Q: What chemical problem does this site pose for a binder? The target is a stress-response A/B barrel domain-containing protein from Pentapetalae, and the binder is a nanobody, with each chain numbered straight through from its first residue.
The target sequence: MGEFKHLAVVKFKDGAAVDEILKGLQDLISQVDTVKSFEWGQDLESHEMVRQGFTHVFTVTFGTKDEFDAYVAHPKHVEFSTVFLAAIEKVVVLDFHSISVKPTPAA
The starting nanobody: QVQLQESGGGLVEAGGSLRLSCLGSGLEEPPLIMGWFRQAPGKEREFVASILWDGKTTNYADSVKGRFTISRDNAKNTVYLQMSSLKPEDTAVYYCAGLEESLQWVWGQGTQVTVSS

A model of the two together, with the target as the first chain:
């Protein structure tokens, strides 16, 4: 079974302090040792209708679902989520075990 | 309309115990996360404990580990905080909070806990 991934696709409210929110998220991630990787990005120029208004995507990777569950319950995550969710207009969340079709070669 | 209502607060001597309850109403599904927070006079609100919808995955602030236990009964839409070995530093207003499936945090109005030395 592949690594466990937590994916969030987000549109922030107008006027949200996005830079501060992103800094807080990176700080949270740095405090949770079981996070294998964290990536985020901003949509580059998809047509509005295709992206349905979403602007940012976040992916957090864990070894197991149990590690993800512990992250969700982590004090820093709970505290941060109150700030993060208050700044969001809408979000889609998907939690899944990845399936690697074309694995990344070892370095 | 989702509402959270705390109860069980009061005055207790140091070393004593209290059990806080938080009753949810208007819930279509059990909240994804339930938690307790507290705010002492002149301080910011701080995390105390959390529990996921599975009723098993928990976490605690370092200051309360080993003394406080969070639990939830999804059938009753209730979350509990069992507090033991209470200290004057635990004096605060305790708030119940829940993350709904709609990804909105709901907060209770708070219950006062006062620990006398």
């Amino acid at each position: 079974m592949g690594e466990f991934k937590h994916l969030a696709v987000v549109k922030f409210k107008d006027g949200a302090a996005v830079d501060e929110i992103l800094k807080g998220l990176q700080d949270l991630i740095s405090q949770v040792d079981t996070v294998k990787s964290f990536e985020w990005g901003q949509d580059l120029e998809s047509h509005e209708m295709v992206r349905q208004g979403f602007t940012h995507v976040f992916t957090v990777t864990f070894g197991t679902k149990d590690e993800f569950d512990a992250y969700v319950a982590h004090p820093k995550h709970v505290e941060f989520s109150t700030v993060f969710l208050a700044a969001i207009e809408k979000v889609v969340v998907l939690d899944f075990h990845s399936i690697s079709v074309k694995p990344t070669p070892a370095a | 309309q989702v509402q959270l209502q705390e109860s069980g607060g009061g005055l207790v001597e140091a070393g004593g115990s209290l059990r806080l309850s938080c009753l949810g109403s208007g819930l279509e599904e059990p909240p994804l996360i339930m938690g307790w927070f507290r705010q002492a006079p002149g301080k910011e609100r701080e995390f105390v404990a959390s529990i996921l919808w599975d009723g098993k995955t928990t976490n605690y602030a370092d200051s309360v580990k080993g003394r406080f236990t969070i639990s939830r009964d999804n059938a009753k839409n209730t979350v509990y905080l069992q507090m033991s070995s209470l200290k004057p530093e635990d004096t605060a207003v305790y708030y119940c909070a829940g993350l709904e499936e709609s990804l909105q945090w709901v907060w209770g109005q708070g219950t006062q806990v006062t620990v006398s030395s």

A: The site is mostly helical and mixes two characters. The target's Val72, Ala73, Val78 and Leu85 offer small greasy surfaces, while its Asp66, Asp69 and Glu79 bring negative charge. A binder has to cover the first without leaving the second poorly matched. In the starting model, the nanobody's Ile33, Phe37, Phe47, Leu52, Leu99 and Trp105 supply greasy contacts, Ser50 hydrogen-bonds to the backbone of the target's Ala73, and Asn59 rests on Ala73 and Pro75. Both the structures and the changes in binding described here are calculated by a model; nobody has measured them.

Q: The first candidate has two mutations: glycine in place of Ser50, in CDR2, and histidine in place of Trp105, in CDR3. Ser50 holds the backbone of the target's Ala73; Trp105 lies against Val78 and Thr82 and hydrogen-bonds to Ser81. Does this pair do anything to binding at all?

A: Yes, it is predicted to weaken it, so the parent sequence stays as it is. The model gives no reliable placement for either new residue. Glycine has no side chain to replace serine's hydrogen bond, and histidine is smaller and less greasy than tryptophan; either loss could contribute.

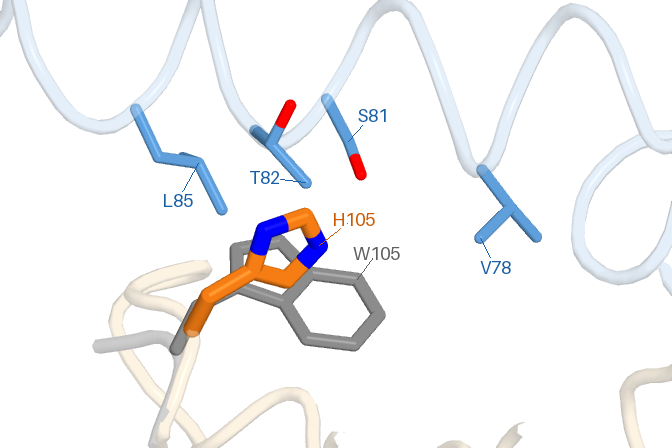
Close-up of histidine in place of Trp105, laid onto the earlier design's pose, with the old side chain gray, the new one orange and the target's Val78, Ser81, Thr82 and Leu85 blue. These views use one predicted model apiece and draw its polar contacts as dashes; the text follows the consensus of the predictions, so the two can differ.

Q: The next candidate puts tyrosine in place of Thr57, in CDR2, and tyrosine in place of Leu103, in CDR3. Thr57 only grazes the target's Asp69, Ala70 and Ala73, and Leu103 is just as marginal against Leu85, Val91 and Val93. Is binding to the target going down after these mutations?

A: No, it is predicted to go up, and by a large margin. This candidate becomes the parent sequence. Tyr57 hydrogen-bonds to the target's Asp66 and covers Asp66, Asp69 and Ala70, while Tyr103 reaches His6 and Val93. Nearby, the binder's Lys56 forms a salt bridge with Asp66, Ile33 gains Ala73 and Trp105 gains Leu85, though Asn59 lets go of Ala73. Tyrosine is large, aromatic and polar at its tip, which probably suits a surface that is part greasy, part charged. The two mutations come together, so their shares are unknown.

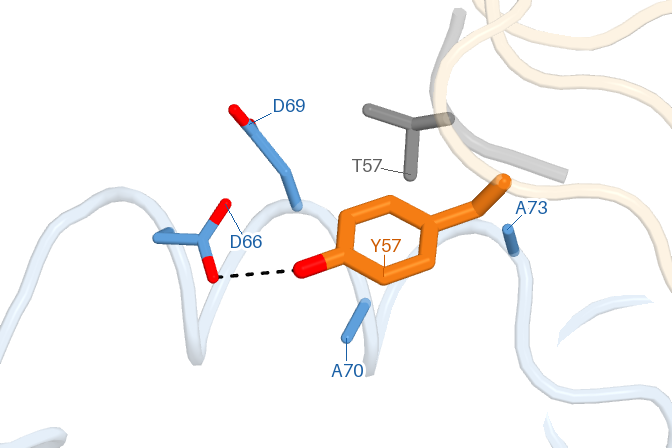
Close-up of tyrosine in place of Thr57, with the target's Asp66, Asp69, Ala70 and Ala73.

Q: Now alanine in place of Ser50 and phenylalanine in place of Tyr57. Ser50 still bonds to the backbone of Ala73, and Tyr57 has its hydrogen bond to Asp66. Does binding to the target drop?

A: Yes, a drop is predicted, and the parent sequence is kept. Phe57 still covers the target's Asp66, Asp69 and Ala70 but has no hydroxyl to bond with Asp66. Ala50 touches Val78 instead of bonding to Ala73. Two lost hydrogen bonds are a plausible cause, though the pair cannot say which matters more.

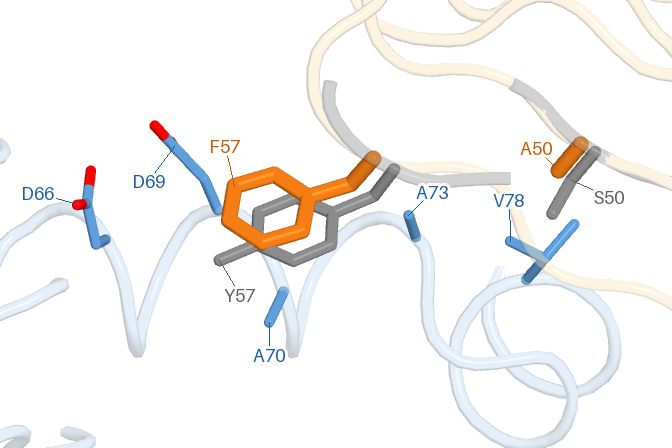
Close-up of phenylalanine in place of Tyr57 and alanine in place of Ser50, with the target's Asp66, Asp69, Ala70, Ala73 and Val78.

Q: What about a single mutation, methionine in place of Ser50, which swaps the small hydrogen-bonding residue for a long greasy one? Does it affect how the binder binds the target?

A: It seems to: binding is predicted to weaken, and the parent sequence stands. Met50 gains greasy contact with the target's Ala73 and Val78, but the hydrogen bond to Ala73 is gone. Tyr57 also loses its bond to Asp66, and Lys56 pairs with Asp69 instead. With only one mutation, the loss belongs to position 50: here, extra greasy contact apparently does not pay for the lost polar one.

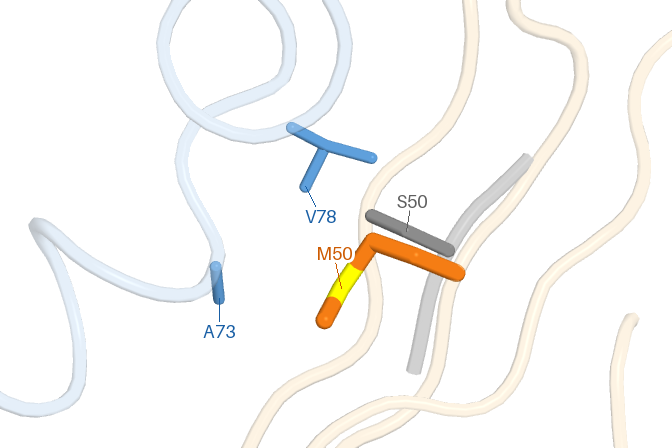
Close-up of methionine in place of Ser50, with the target's Ala73 and Val78.

Q: The next candidate has valine in place of Ser50, again giving up serine's hydroxyl, and phenylalanine in place of Tyr103, which sits against the target's His6 and Val93. In the computational model, does the pair tighten or loosen the complex?

A: It loosens the modelled complex, and the parent sequence is unchanged. Val50 touches Ala73 and Val78, and Phe103 meets Leu85, Val91 and Val93 but no longer His6. Tyr57 again loses its bond to Asp66. Valine's side chain cannot hydrogen-bond, which may be part of the cost; the effect of Phe103 cannot be separated.

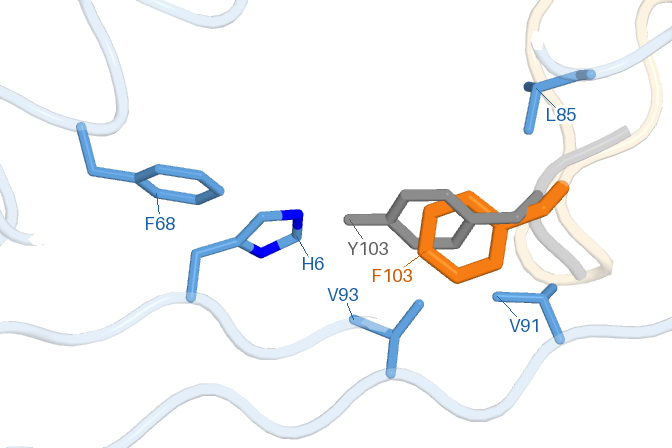
Close-up of phenylalanine in place of Tyr103, with the target's His6, Phe68, Leu85, Val91 and Val93.

Q: What happens to binding when the binder carries proline in place of Ile33, in CDR1, and methionine in place of Tyr57? Ile33 rests on the target's Val72 and Ala73; Tyr57 bonds to Asp66.

A: Binding probably deteriorates, and the predicted loss is large. The parent sequence remains. Neither new residue can be placed with confidence. Proline restricts the backbone and methionine lacks tyrosine's hydroxyl, so both are suspects, but neither is isolated.

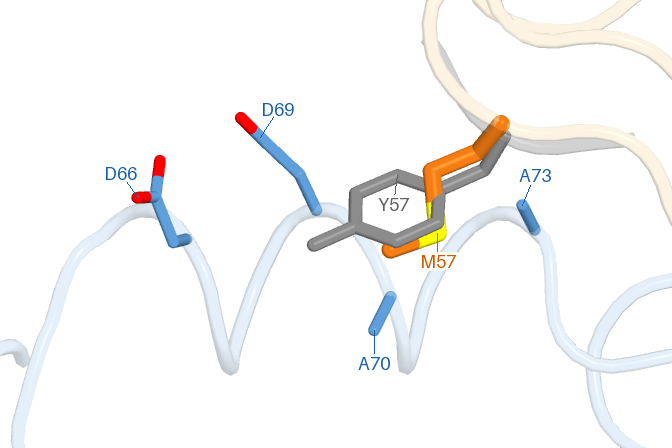
Close-up of methionine in place of Tyr57, with the target's Asp66, Asp69, Ala70 and Ala73.

Q: Suppose the same two positions carry threonine in place of Ile33 and serine in place of Tyr57, both smaller and polar. Does that do anything to binding?

A: Yes, it is predicted to weaken it greatly, so the parent sequence carries on. Again the model offers no dependable contacts for the new residues. Threonine is less greasy than isoleucine beside Val72 and Ala73, and serine is far smaller than tyrosine; that loss of covering surface is a likely reason.

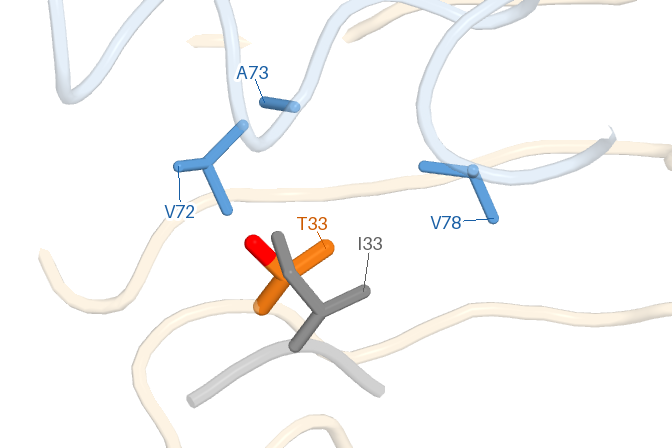
Close-up of threonine in place of Ile33, with the target's Val72, Ala73 and Val78.

Q: Next come glycine in place of Ser50 and threonine in place of Asn59, in CDR2. Asn59 lies against the target's Pro75, and Ser50 keeps its bond to Ala73. Is binding going down?

A: Yes, it is predicted to go down, and the parent sequence is retained. Thr59 does well on paper, hydrogen-bonding to the backbone of Ala73 and touching Ala73 and Pro75. Gly50, however, has no lasting contact, and Ile33 loses Ala73. The new bond from position 59 apparently does not make up for the rest.

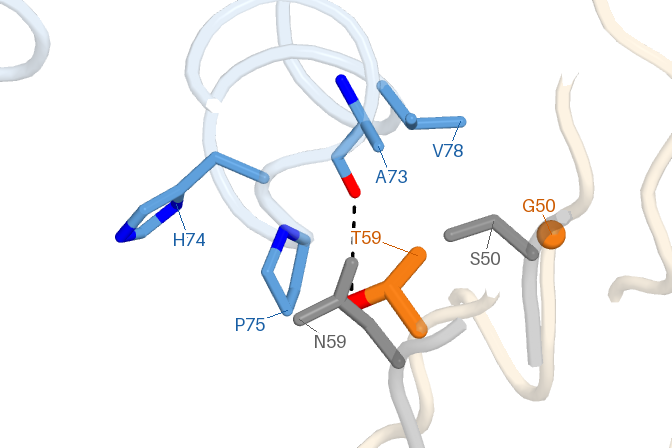
Close-up of threonine in place of Asn59 and glycine in place of Ser50, with the target's Ala73, His74, Pro75 and Val78.

Q: Consider asparagine in place of Asp54, in CDR2, with leucine in place of Glu100, in CDR3. Neither old residue has a lasting contact with the target. Does binding drop?

A: No, it is predicted to climb, and this candidate becomes the parent sequence. The new residues do not settle against the target either, so direct contacts do not explain the gain. Both mutations remove a negative charge, and the site holds several acids, so reduced repulsion is possible but unproven.

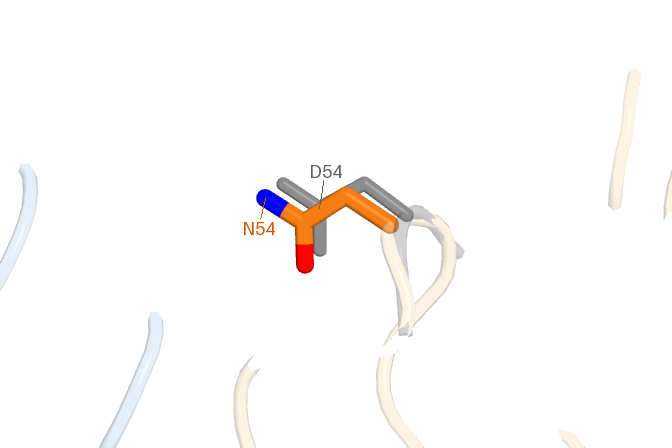
Close-up of asparagine in place of Asp54, with no target residue close enough to be drawn.

Q: Now glutamine in place of Leu52 and tyrosine in place of Lys56, both in CDR2. Leu52 covers the target's Asp69, Val72 and Ala73, while Lys56 has its salt bridge with Asp66. Does this affect binding?

A: It seems to: binding is predicted to weaken sharply, and the parent sequence stays. Neither replacement has a trustworthy position in the model. Glutamine is polar where leucine is greasy, and tyrosine lacks lysine's positive charge, so both mutations give up something useful, in unknown proportion.

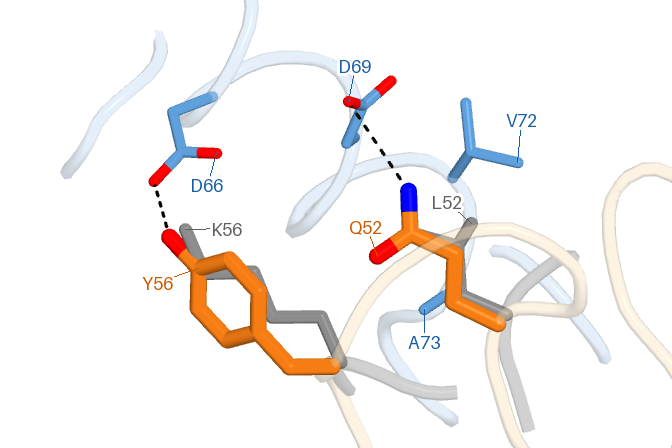
Close-up of glutamine in place of Leu52 and tyrosine in place of Lys56, with the target's Asp66, Asp69, Val72 and Ala73.

Q: The following candidate has threonine in place of Tyr57 and leucine in place of Tyr103, which now touches His6, Leu85 and Val93. Tyr57 still bonds to Asp66. Does the modelled complex tighten or loosen?

A: It loosens considerably in the model, so the parent sequence is kept. Thr57 touches only the target's Asp69, and Leu103 only Leu85. The Lys56 salt bridge with Asp66 disappears too, as does Asn59's hydrogen bond to the backbone of Ala73. The smaller side chains probably cover too little, though the two positions change together.

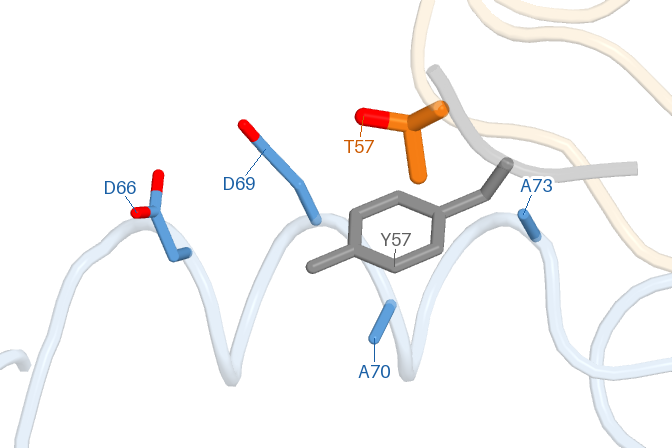
Close-up of threonine in place of Tyr57, with the target's Asp66, Asp69, Ala70 and Ala73.

Q: What happens with aspartate in place of Ser50, near the target's Ala73, and phenylalanine in place of Tyr103?

A: Binding probably deteriorates, by a large amount, and the parent sequence is unchanged. The model cannot place either new residue with confidence. Aspartate puts a negative charge into a site that already holds acids, a likely handicap, but Phe103 may share the blame.

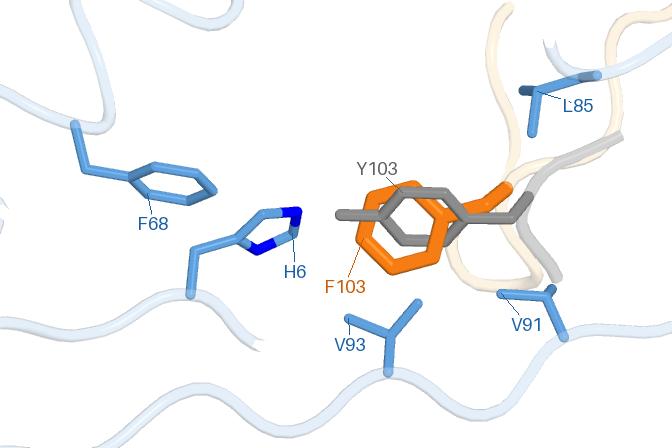
Close-up of phenylalanine in place of Tyr103, laid onto the earlier design's pose, with the target's His6, Phe68, Leu85, Val91 and Val93.

Q: Does tyrosine in place of Ser50, together with serine in place of Leu52, do anything to binding? The first replaces a small residue with a bulky one; the second takes away the greasy contact with Asp69, Val72 and Ala73.

A: Yes, it is predicted to weaken it strongly, and the parent sequence holds. No contact of the new residues can be trusted. Tyrosine may be too large for serine's place, and serine too small and polar for leucine's.

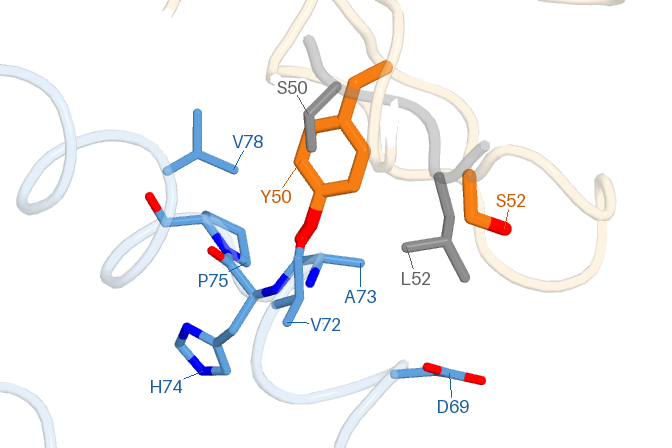
Close-up of tyrosine in place of Ser50 and serine in place of Leu52, with the target's Asp69, Val72, Ala73, His74, Pro75 and Val78.

Q: Take valine in place of Ile33 alone, a slightly smaller greasy residue against the target's Val72 and Ala73. Is binding going down?

A: No, it is predicted to go up, and this candidate becomes the parent sequence. Val33 touches the same two target residues, so the contacts do not account for the gain. They show only that the smaller side chain still reaches.

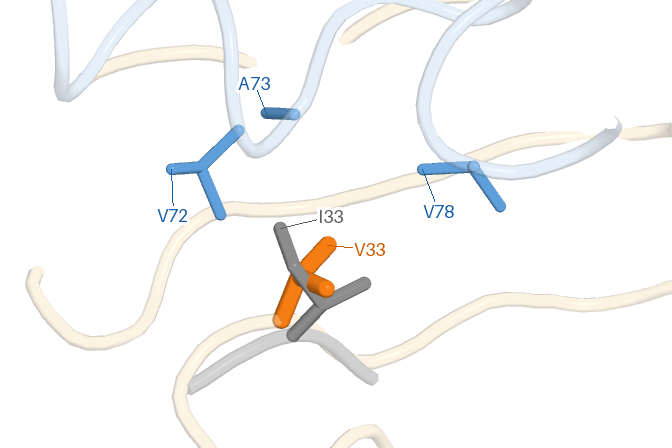
Close-up of valine in place of Ile33, with the target's Val72, Ala73 and Val78.

Q: With Val33 in place, threonine in place of Tyr57 and leucine in place of Tyr103 come back as a pair. The tyrosines hold Asp66 on one side and His6, Leu85 and Val93 on the other. Does binding drop?

A: Yes, a large drop is predicted, and the parent sequence stays. Thr57 keeps only Asp69 and Leu103 only Leu85, while Val33 loses both its contacts and Lys56 its salt bridge. As before, too little covering surface is the likely reason, and the pair still hides each share.

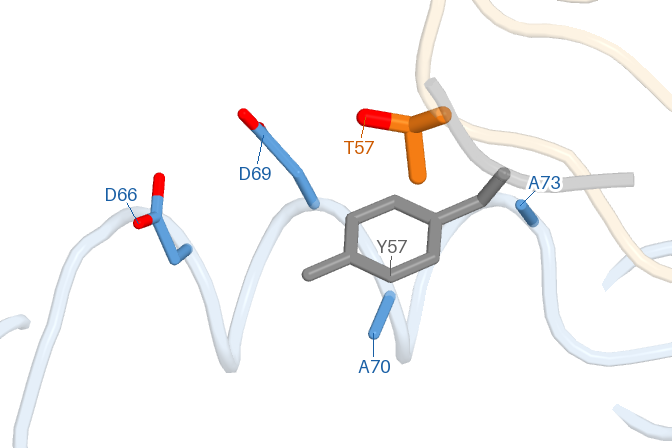
Close-up of threonine in place of Tyr57, with the target's Asp66, Asp69, Ala70 and Ala73.

Q: Now isoleucine in place of Leu52 and lysine in place of Asn59. Leu52 covers Asp69, Val72 and Ala73; Asn59 bonds to the backbone of Ala73 and touches Pro75. Does this affect binding?

A: It seems to: binding is predicted to weaken greatly, so the parent sequence is kept. Ile52 touches only the target's Asp69. Lys59 rests on Ala73 and Pro75 but lacks asparagine's hydrogen bond. Isoleucine is as greasy as leucine, so side-chain shape may matter at position 52, though Lys59 clouds the comparison.

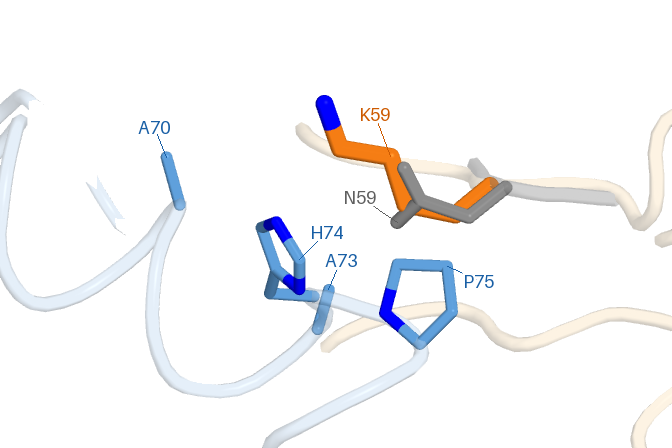
Close-up of lysine in place of Asn59, with the target's Ala70, Ala73, His74 and Pro75.

Q: Which design is the best overall, and what does this target want from a binder?

A: The best is the parent sequence with Val33, Asn54, Tyr57, Leu100 and Tyr103, predicted to bind far better than the starting nanobody.
The final nanobody: QVQLQESGGGLVEAGGSLRLSCLGSGLEEPPLVMGWFRQAPGKEREFVASILWNGKYTNYADSVKGRFTISRDNAKNTVYLQMSSLKPEDTAVYYCAGLLESYQWVWGQGTQVTVSS

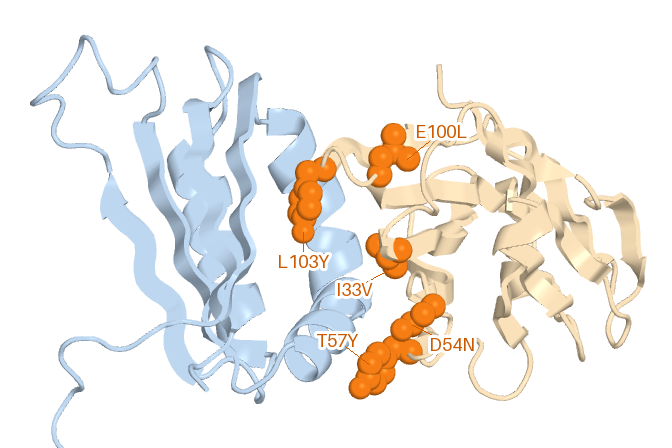
The whole final complex, with the target pale blue, the binder pale orange and the side chains that differ from the start as orange spheres.

Q: Which lessons carry over to a new design?

A: The predictions favor a small hydrogen-bonding residue at position 50: serine holds the backbone of the target's Ala73, and every replacement is predicted to do worse, whether greasy, charged, bulky or bare glycine. Only methionine is tested there alone. They favor tyrosine at 57 and 103, facing Asp66 on one side and His6, Leu85 and Val93 on the other; going back to threonine and leucine costs a great deal both times, but always as a pair. Position 33 wants a compact greasy residue, with valine ahead of isoleucine, and position 52 wants leucine, though its replacements always come with a second mutation. Lys56 is worth keeping for its salt bridge with Asp66, Asn59 for its bond to Ala73, and Trp105 for Val78, Ser81, Thr82 and Leu85, all with less certainty because their replacements are never tested alone. What to avoid is added negative charge at position 50, small side chains at 57, and polar ones at 52. Removing the acids at 54 and 100 together looks favorable, for reasons the contacts leave open.